Side-chain replacements in a nanobody modelled against a Sphingomonas peptidase

The starting design was a 115-residue nanobody (VHH), modelled with all three CDRs and part of its framework against a peptidase from Sphingomonas. All structures and binding outcomes here were computed, and none was measured in an assay.

Target sequence: MAIRISRYVLNGIKSLSADAAPREACGLLFGEGATIADFSVTQNVAANPHRHFEIDPAALFAALRAERRGGPRIQGYWHSHPSGDAQPSITDGAMAAPDGKLWAIVAAGEVLCWRAGGEGLHGRFMPVAFVEADEPSV

Starting binder sequence: EVQLVESGGGLVQAGESLRLSCAASGSISRFLIIGWYRQPPGKQREGVAAITGKGSLIYAESVKGRFAISKANAKNTVYLQMNSLRPEDTAVYYCKVQLNVDIYWGQGTQVTVSS

Predicted starting complex, target first:
């Protein structure tokens, strides 16, 4: 099952990742159905942001509140690995809920996507193919 | 709380230009990302252009080379210069400003490009 991610989103999270290096950047992904059409950037509140990420809980709660009020739908999360490895870390696996959300990891100018669940890498992440899109299909 | 008001929309012929403005009621100097979005008739809202906090520029492929985003700090205003307009650029245009945890949207301004 392929996900569609707009090139605007891909370029945005790559640019934000480059801006933040050598720290990890992070944020949210928004869309409808199988399409990711928007993103946000959040502060990385991890104790060591060079090696880890933690989305600011205030930003997450604000996004959840907006979604409940009919705003943008949260489809997942993104973060960067300045190390260049686009696979989720063991720490990513320990932190992720098995909630079916999309995880996009930016490394070395590439984006790989994973779905958080009960199996796969670190018992949490199954790889997800995506196609690049210029505009949302729907 | 920041309020955003777009202006500069209107009806134009294909090939013409428009300049959109987005005036902010509060300071936007410490932004994480500022952008323009558009919602074409019957379609989902899509990203058009953005500036990151470090000044990197992001454009949708369909507008690259024709549109330019800029920011005037002294006026607390974001601009979208739209050149060589096409009928498919017809949409309601919105500005979006992300400060720290808060995301603000404007009410939108209509741009209609006739063939």

Residues are numbered sequentially along each chain, not by an antibody scheme. Binder CDR2 lay along a target helix: A50 and I58 met target Y8, I58 also covered N11, G12 and S15, and T52 rested on L16. Binder T52, K54 and S56 hydrogen-bonded to target D19. Along a target strand, binder L32 and I33 (CDR1) covered V41 and F39, framework Y37 and CDR3 K96 engaged D38, and CDR3 Q98 bonded to the V41 backbone. Binder V101 reached target A58 and A59 on another helix.

Each mutant was built on, and compared with, the best design up to that point, called the working design.

1. Against the starting design, K96E was predicted to leave a much poorer binder. The CDR3 lysine had formed a salt bridge with target D38 and a hydrogen bond to the F39 backbone. Glutamate made neither, and the binder took a different pose in which E96 only grazed target A129. Placing a negative charge opposite D38 probably made the original pose unfavorable.

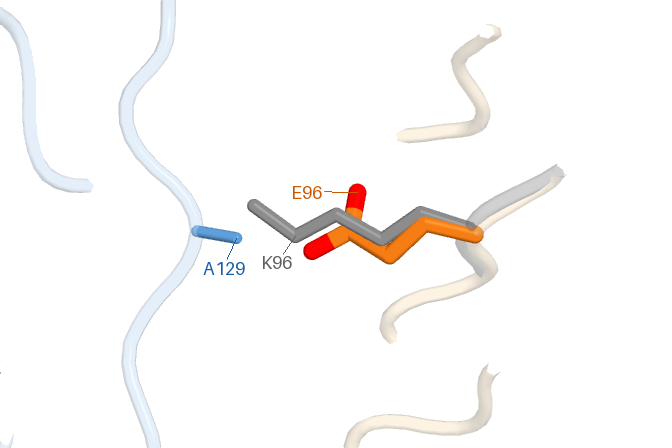
K96E near target A129, with the earlier binder laid onto the new pose, the old side chain in gray, the new one in orange and target residues in blue. In every panel, a dashed line is a polar contact in that particular model; a bond that most other predictions lack is treated as absent in the text.

2. Y59N was a predicted gain for binding. Tyrosine and asparagine at this CDR2 position both made only marginal contact with target Y8 and N11, so the contacts did not explain the gain. The mutant became the working design.

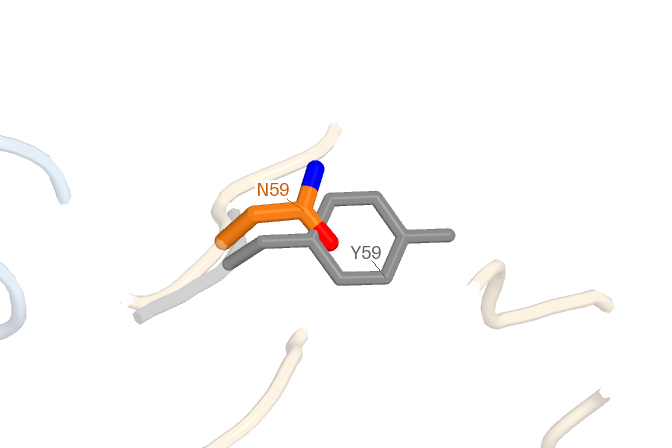
Y59N, with no target residue close enough to be drawn.

3. Following S56Q, the modelled complex was much less stable. The CDR2 serine had hydrogen-bonded to target D19. Glutamine kept that bond, packed against S15 and D19, and bonded to the S15 backbone, while binder I33 lost contact with target V41. The longer side chain may have fitted only by shifting the binder, and its added contacts brought no net benefit.

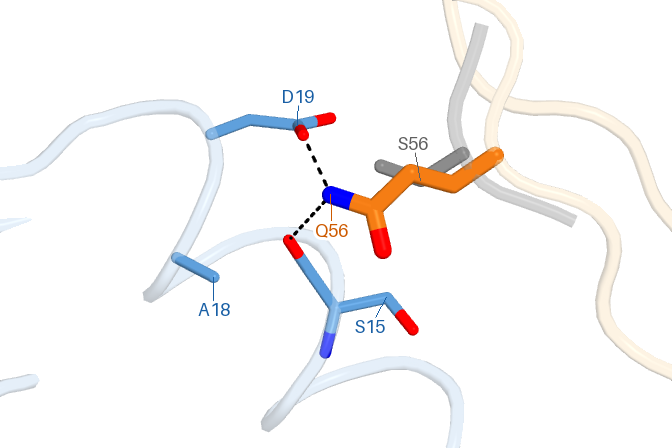
S56Q beside target S15, A18 and D19.

4. I33L/N100R was expected to raise affinity for the target. In CDR1, leucine kept isoleucine's contact with target F39 but not that with V41. In CDR3, N100 had only brushed target Q43, whereas arginine formed a salt bridge with the target loop residue D56. Binder Q98 gained contact with target S40, while binder E61 and V101 lost contact with target D134 and A59, respectively. The new charge pair was a plausible contributor, but neither replacement was tested alone. Both entered the working design.

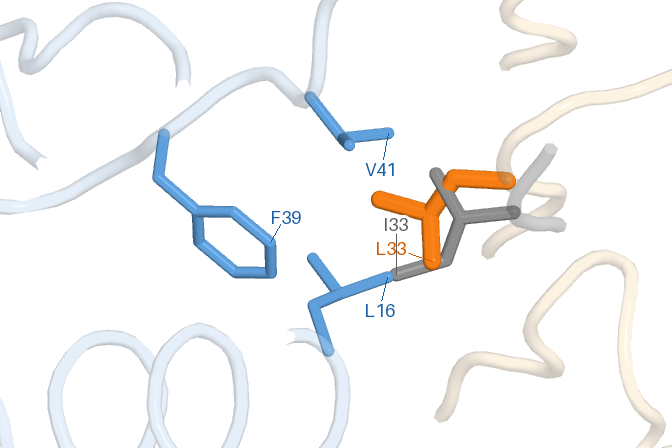
I33L, from the I33L/N100R mutant, with target L16, F39 and V41.

5. Predicted binding worsened with L33F. Phenylalanine lay against target F39, as leucine had. Elsewhere, binder R100 gained a hydrogen bond to target Q43, and binder Q98 lost contact with target S40. The rigid ring may have fitted this hydrophobic patch less well than an aliphatic side chain, and leucine was retained.

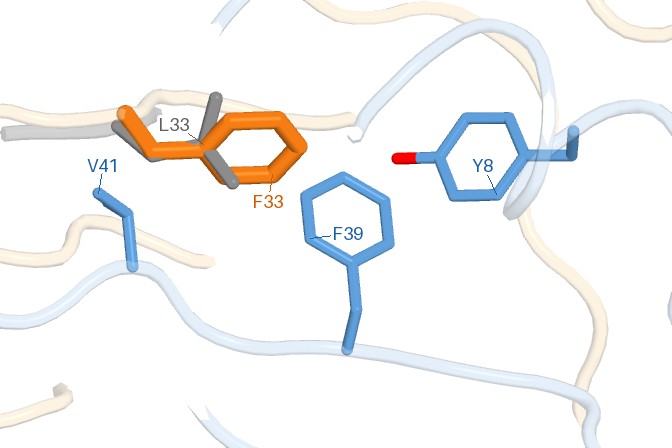
L33F with target Y8, F39 and V41.

6. Relative to the working design, V101D was predicted to give a much poorer binder. The CDR3 valine had rested on target A58. Aspartate met target A59 instead and sat close to the like charge of target D56. The salt bridge from binder R100 to that residue was lost, as was the contact of binder Q98 with target S40. A carboxylate was probably ill suited to a nonpolar patch bordered by an acid.

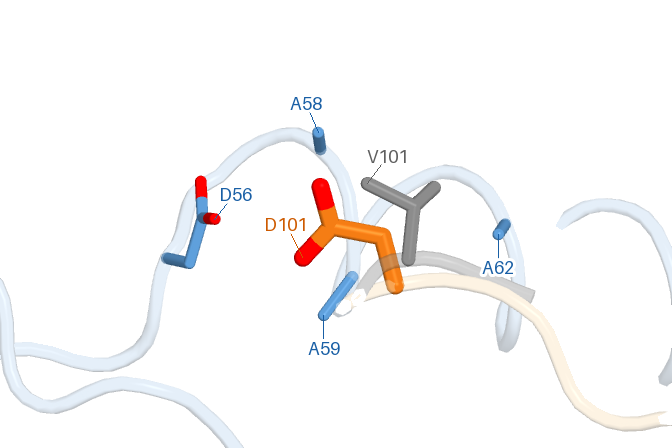
V101D with target D56, A58, A59 and A62.

7. K54G registered as a loss for computed binding. The CDR2 lysine had packed against target D19, which glycine scarcely reached. Losing that contact, removing a positive charge near an acid or loosening the loop could each have contributed.

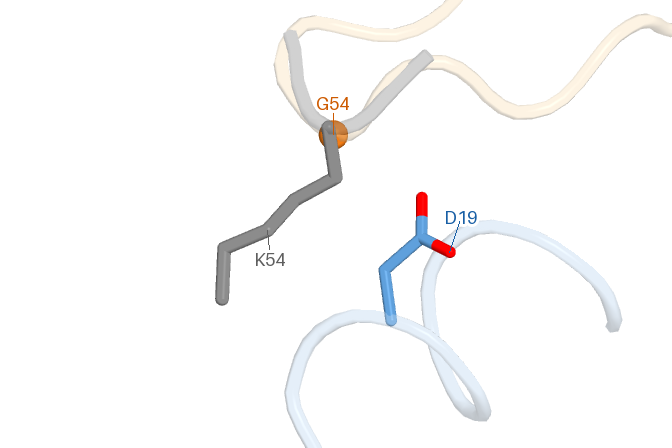
K54G beside target D19.

8. The predicted complex was much less stable after S56K. Serine's hydrogen bond to target D19 disappeared, and lysine made only glancing contact with S15, A18 and D19, forming no salt bridge despite its complementary charge. Together with S56Q, this suggested that the position needed a short side chain able to bond to D19 at close range.

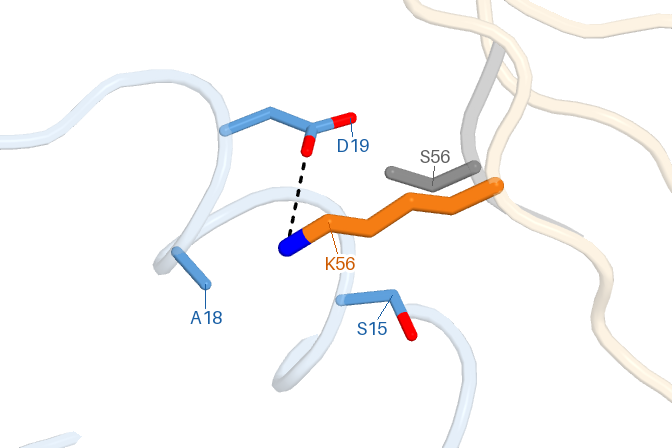
S56K beside target S15, A18 and D19.

9. Q98G was expected to lower affinity sharply. The CDR3 glutamine had packed against target S40 and V41 and hydrogen-bonded to the V41 backbone, whereas glycine made no lasting contact. Binder framework residues Y37 and E46 also lost their packing on target Y8 and P136, respectively. These wider changes suggested that the bond to the target strand helped to seat the whole binder.

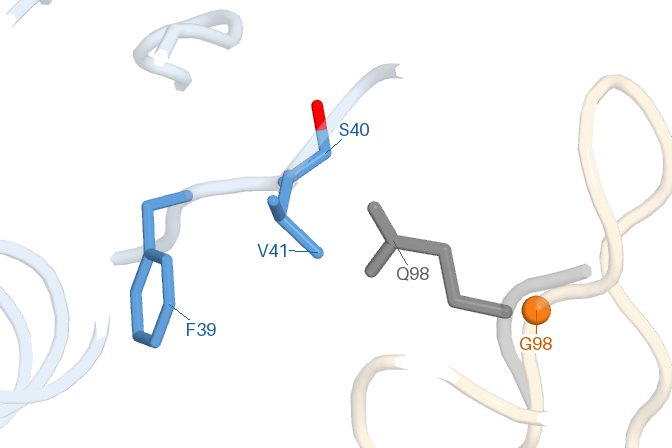
Q98G with target F39, S40 and V41.

10. Modelled binding held about level with N59S. Serine, like asparagine, lay at the fringe of target Y8 and N11. The two small polar residues appeared interchangeable at this peripheral CDR2 position, and the working design kept N59.

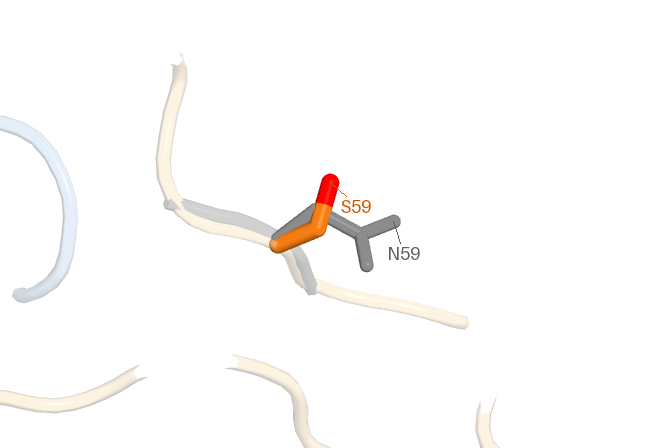
N59S, with no target residue near enough to be shown.

11. I58V/V101I was predicted to leave the binder essentially unchanged. In CDR2, valine still covered target Y8, N11 and G12 but no longer reached S15. In CDR3, isoleucine rested on target A58, as valine had. Both replacements preserved a branched hydrophobic side chain, although this mutant alone could not distinguish two neutral effects from opposing ones. Neither was carried forward.

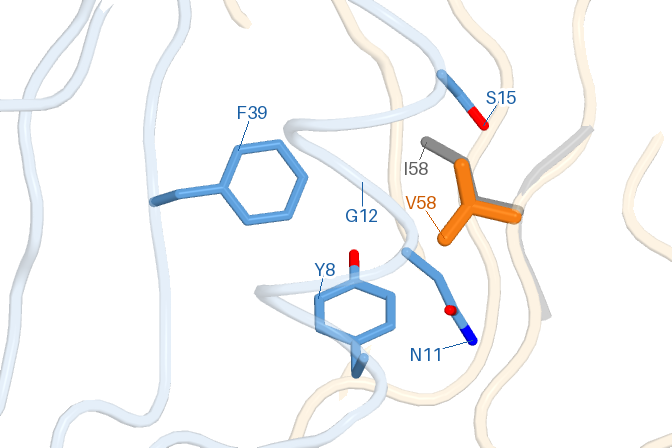
I58V, from the I58V/V101I mutant, with target Y8, N11, G12, S15 and F39.

12. Q98D amounted to a large loss for predicted binding. Aspartate kept the hydrogen bond to the target V41 backbone but lost glutamine's packing on S40 and V41, and binder R100 lost its salt bridge with target D56. The backbone bond was therefore not sufficient. A negative charge may have been costly on a target surface that already carried D38 and D56.

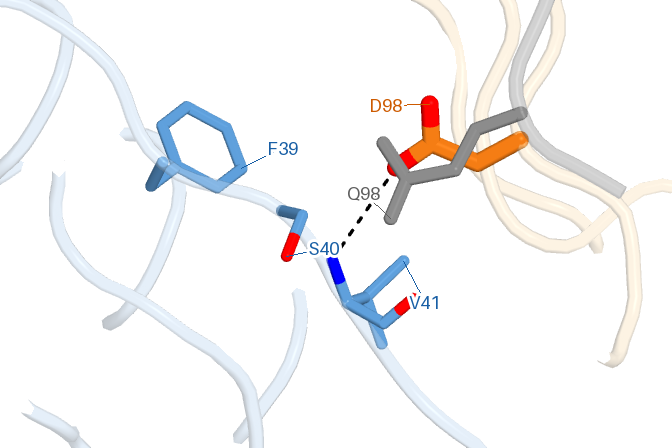
Q98D with target F39, S40 and V41.

13. With I58V alone, the modelled complex was about equally stable. Valine again gave up target S15 while keeping Y8, N11 and G12. The extra reach of isoleucine along the helix thus appeared to add little, and the working design kept I58.

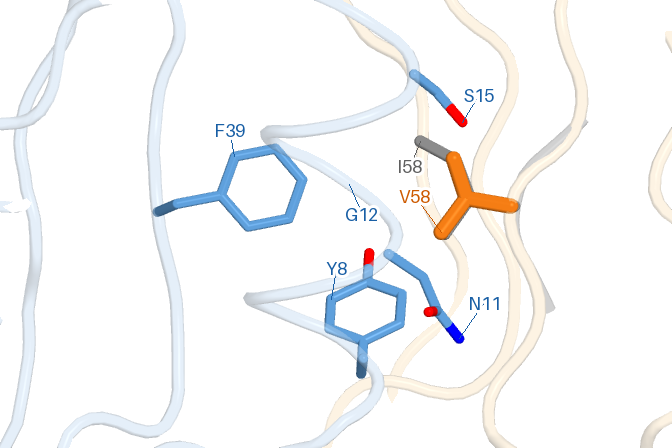
I58V as a single replacement, with target Y8, N11, G12, S15 and F39.

14. A50D was expected to reduce affinity greatly. In the working design, this CDR2 alanine made only light contact with target Y8. Aspartate packed against Y8 and hydrogen-bonded to it. The likely cost was partial burial of a carboxylate beside an aromatic ring, since a hydrogen bond often fails to repay the loss of water around a charged group.

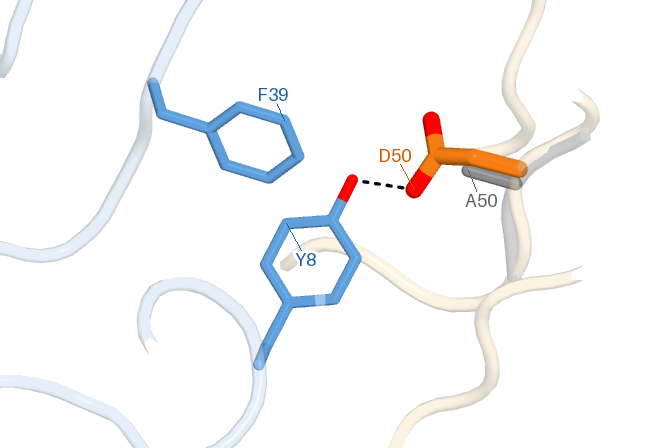
A50D with target Y8 and F39.

15. Computed binding improved with Q98N. Asparagine kept the hydrogen bond to the target V41 backbone, while glutamine's packing on S40 and V41 and the salt bridge from binder R100 to target D56 were lost. The contacts did not account for the gain, as Q98D had changed them in the same way. Because asparagine and aspartate are nearly identical in shape, the comparison pointed to aspartate's charge as its liability and suggested that the salt bridge was dispensable. This mutant became the working design.

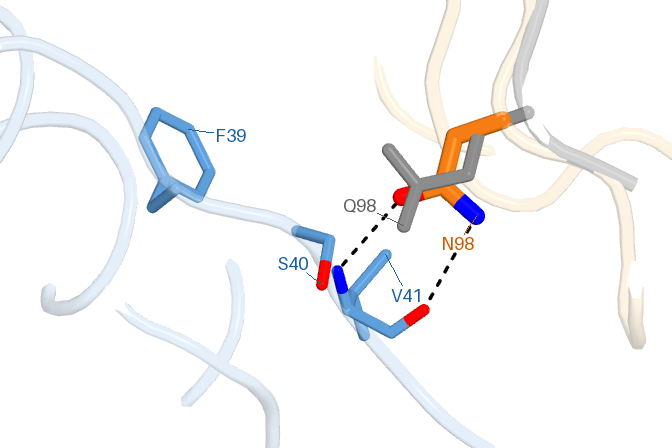
Q98N with target F39, S40 and V41.

16. Compared with the new working design, L33R was predicted to give a far poorer binder. Leucine had packed against target F39, but the mutant could not be placed reliably on the target, so no contacts could be assigned to arginine. A long, charged side chain was presumably incompatible with this hydrophobic patch.

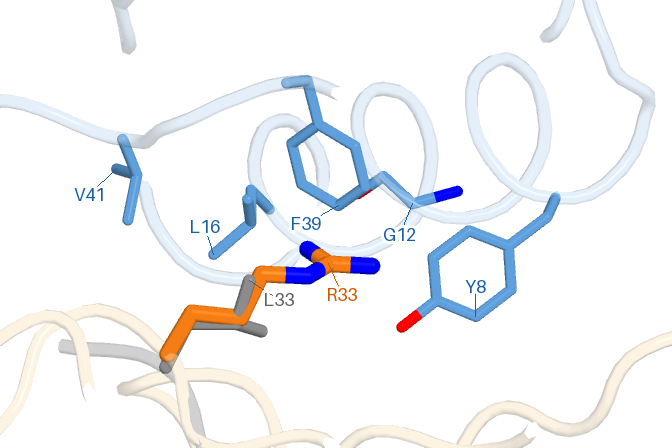
L33R laid onto the earlier design's pose, with target Y8, G12, L16, F39 and V41.

17. K54N/I103F was a large predicted loss for binding. In CDR2, asparagine reproduced lysine's packing on target D19 and its hydrogen bond to that residue's backbone. In CDR3, I103 had just skimmed target S40, whereas phenylalanine packed against target F30, S40 and P72. The contacts did not explain the loss. Removal of the positive charge near D19, as in K54G, or crowding by the new ring may have contributed, but the two replacements were not separated.

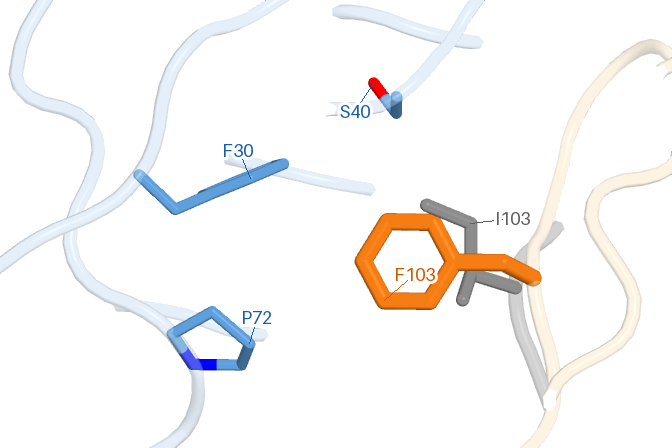
I103F, from the K54N/I103F mutant, with target F30, S40 and P72.

18. Following V101I, the predicted complex was about as stable as before. Isoleucine took over valine's contact with target A58 and gained no further partner. The patch appeared to accept either branched hydrophobic residue, and V101 was retained.

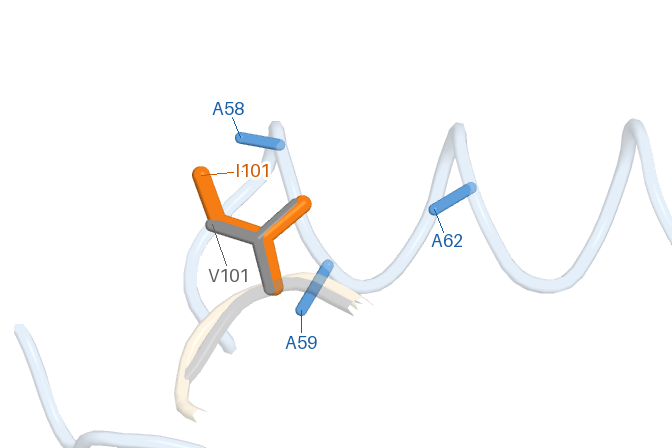
V101I with target A58, A59 and A62.

The best design overall was that of mutant 15, which carried I33L/Y59N/Q98N/N100R. It was predicted to bind far better than the starting design, and its interface was modelled with confidence.

Final binder sequence: EVQLVESGGGLVQAGESLRLSCAASGSISRFLLIGWYRQPPGKQREGVAAITGKGSLINAESVKGRFAISKANAKNTVYLQMNSLRPEDTAVYYCKVNLRVDIYWGQGTQVTVSS

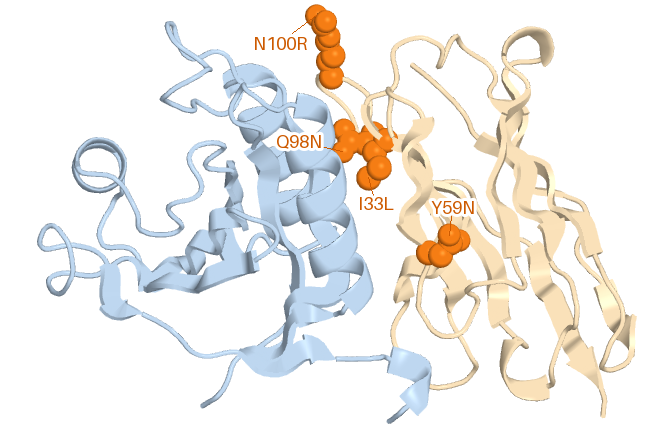
The whole final complex, with the target in pale blue, the binder in pale orange and side chains that differ from the start as orange spheres.

Along the target strand, the predictions favored a positive charge at binder position 96 opposite D38, a neutral amide at 98 bonded to the V41 backbone (asparagine over glutamine), and an aliphatic residue at 33 against F39. Binder L32 and Y37 also contacted this strand but were never varied. Arginine at 100 arrived together with L33, and its salt bridge was absent from the final model, so its own value remained uncertain.

Along the target helix from Y8 to D19, the predictions favored alanine at binder position 50, isoleucine or valine at 58, and a small polar residue at the peripheral position 59. Target D19 was best served by lysine at 54 and the short serine at 56, alongside the unvaried T52. On the other helix, valine or isoleucine at binder position 101 suited target A58.

The predictions disfavored acidic residues at binder positions 50, 96, 98 and 101, long side chains at 56, phenylalanine or arginine at 33, and glycine at 54 or 98. Added contacts were not enough in themselves: this target appeared to reward side chains of fitting size and charge.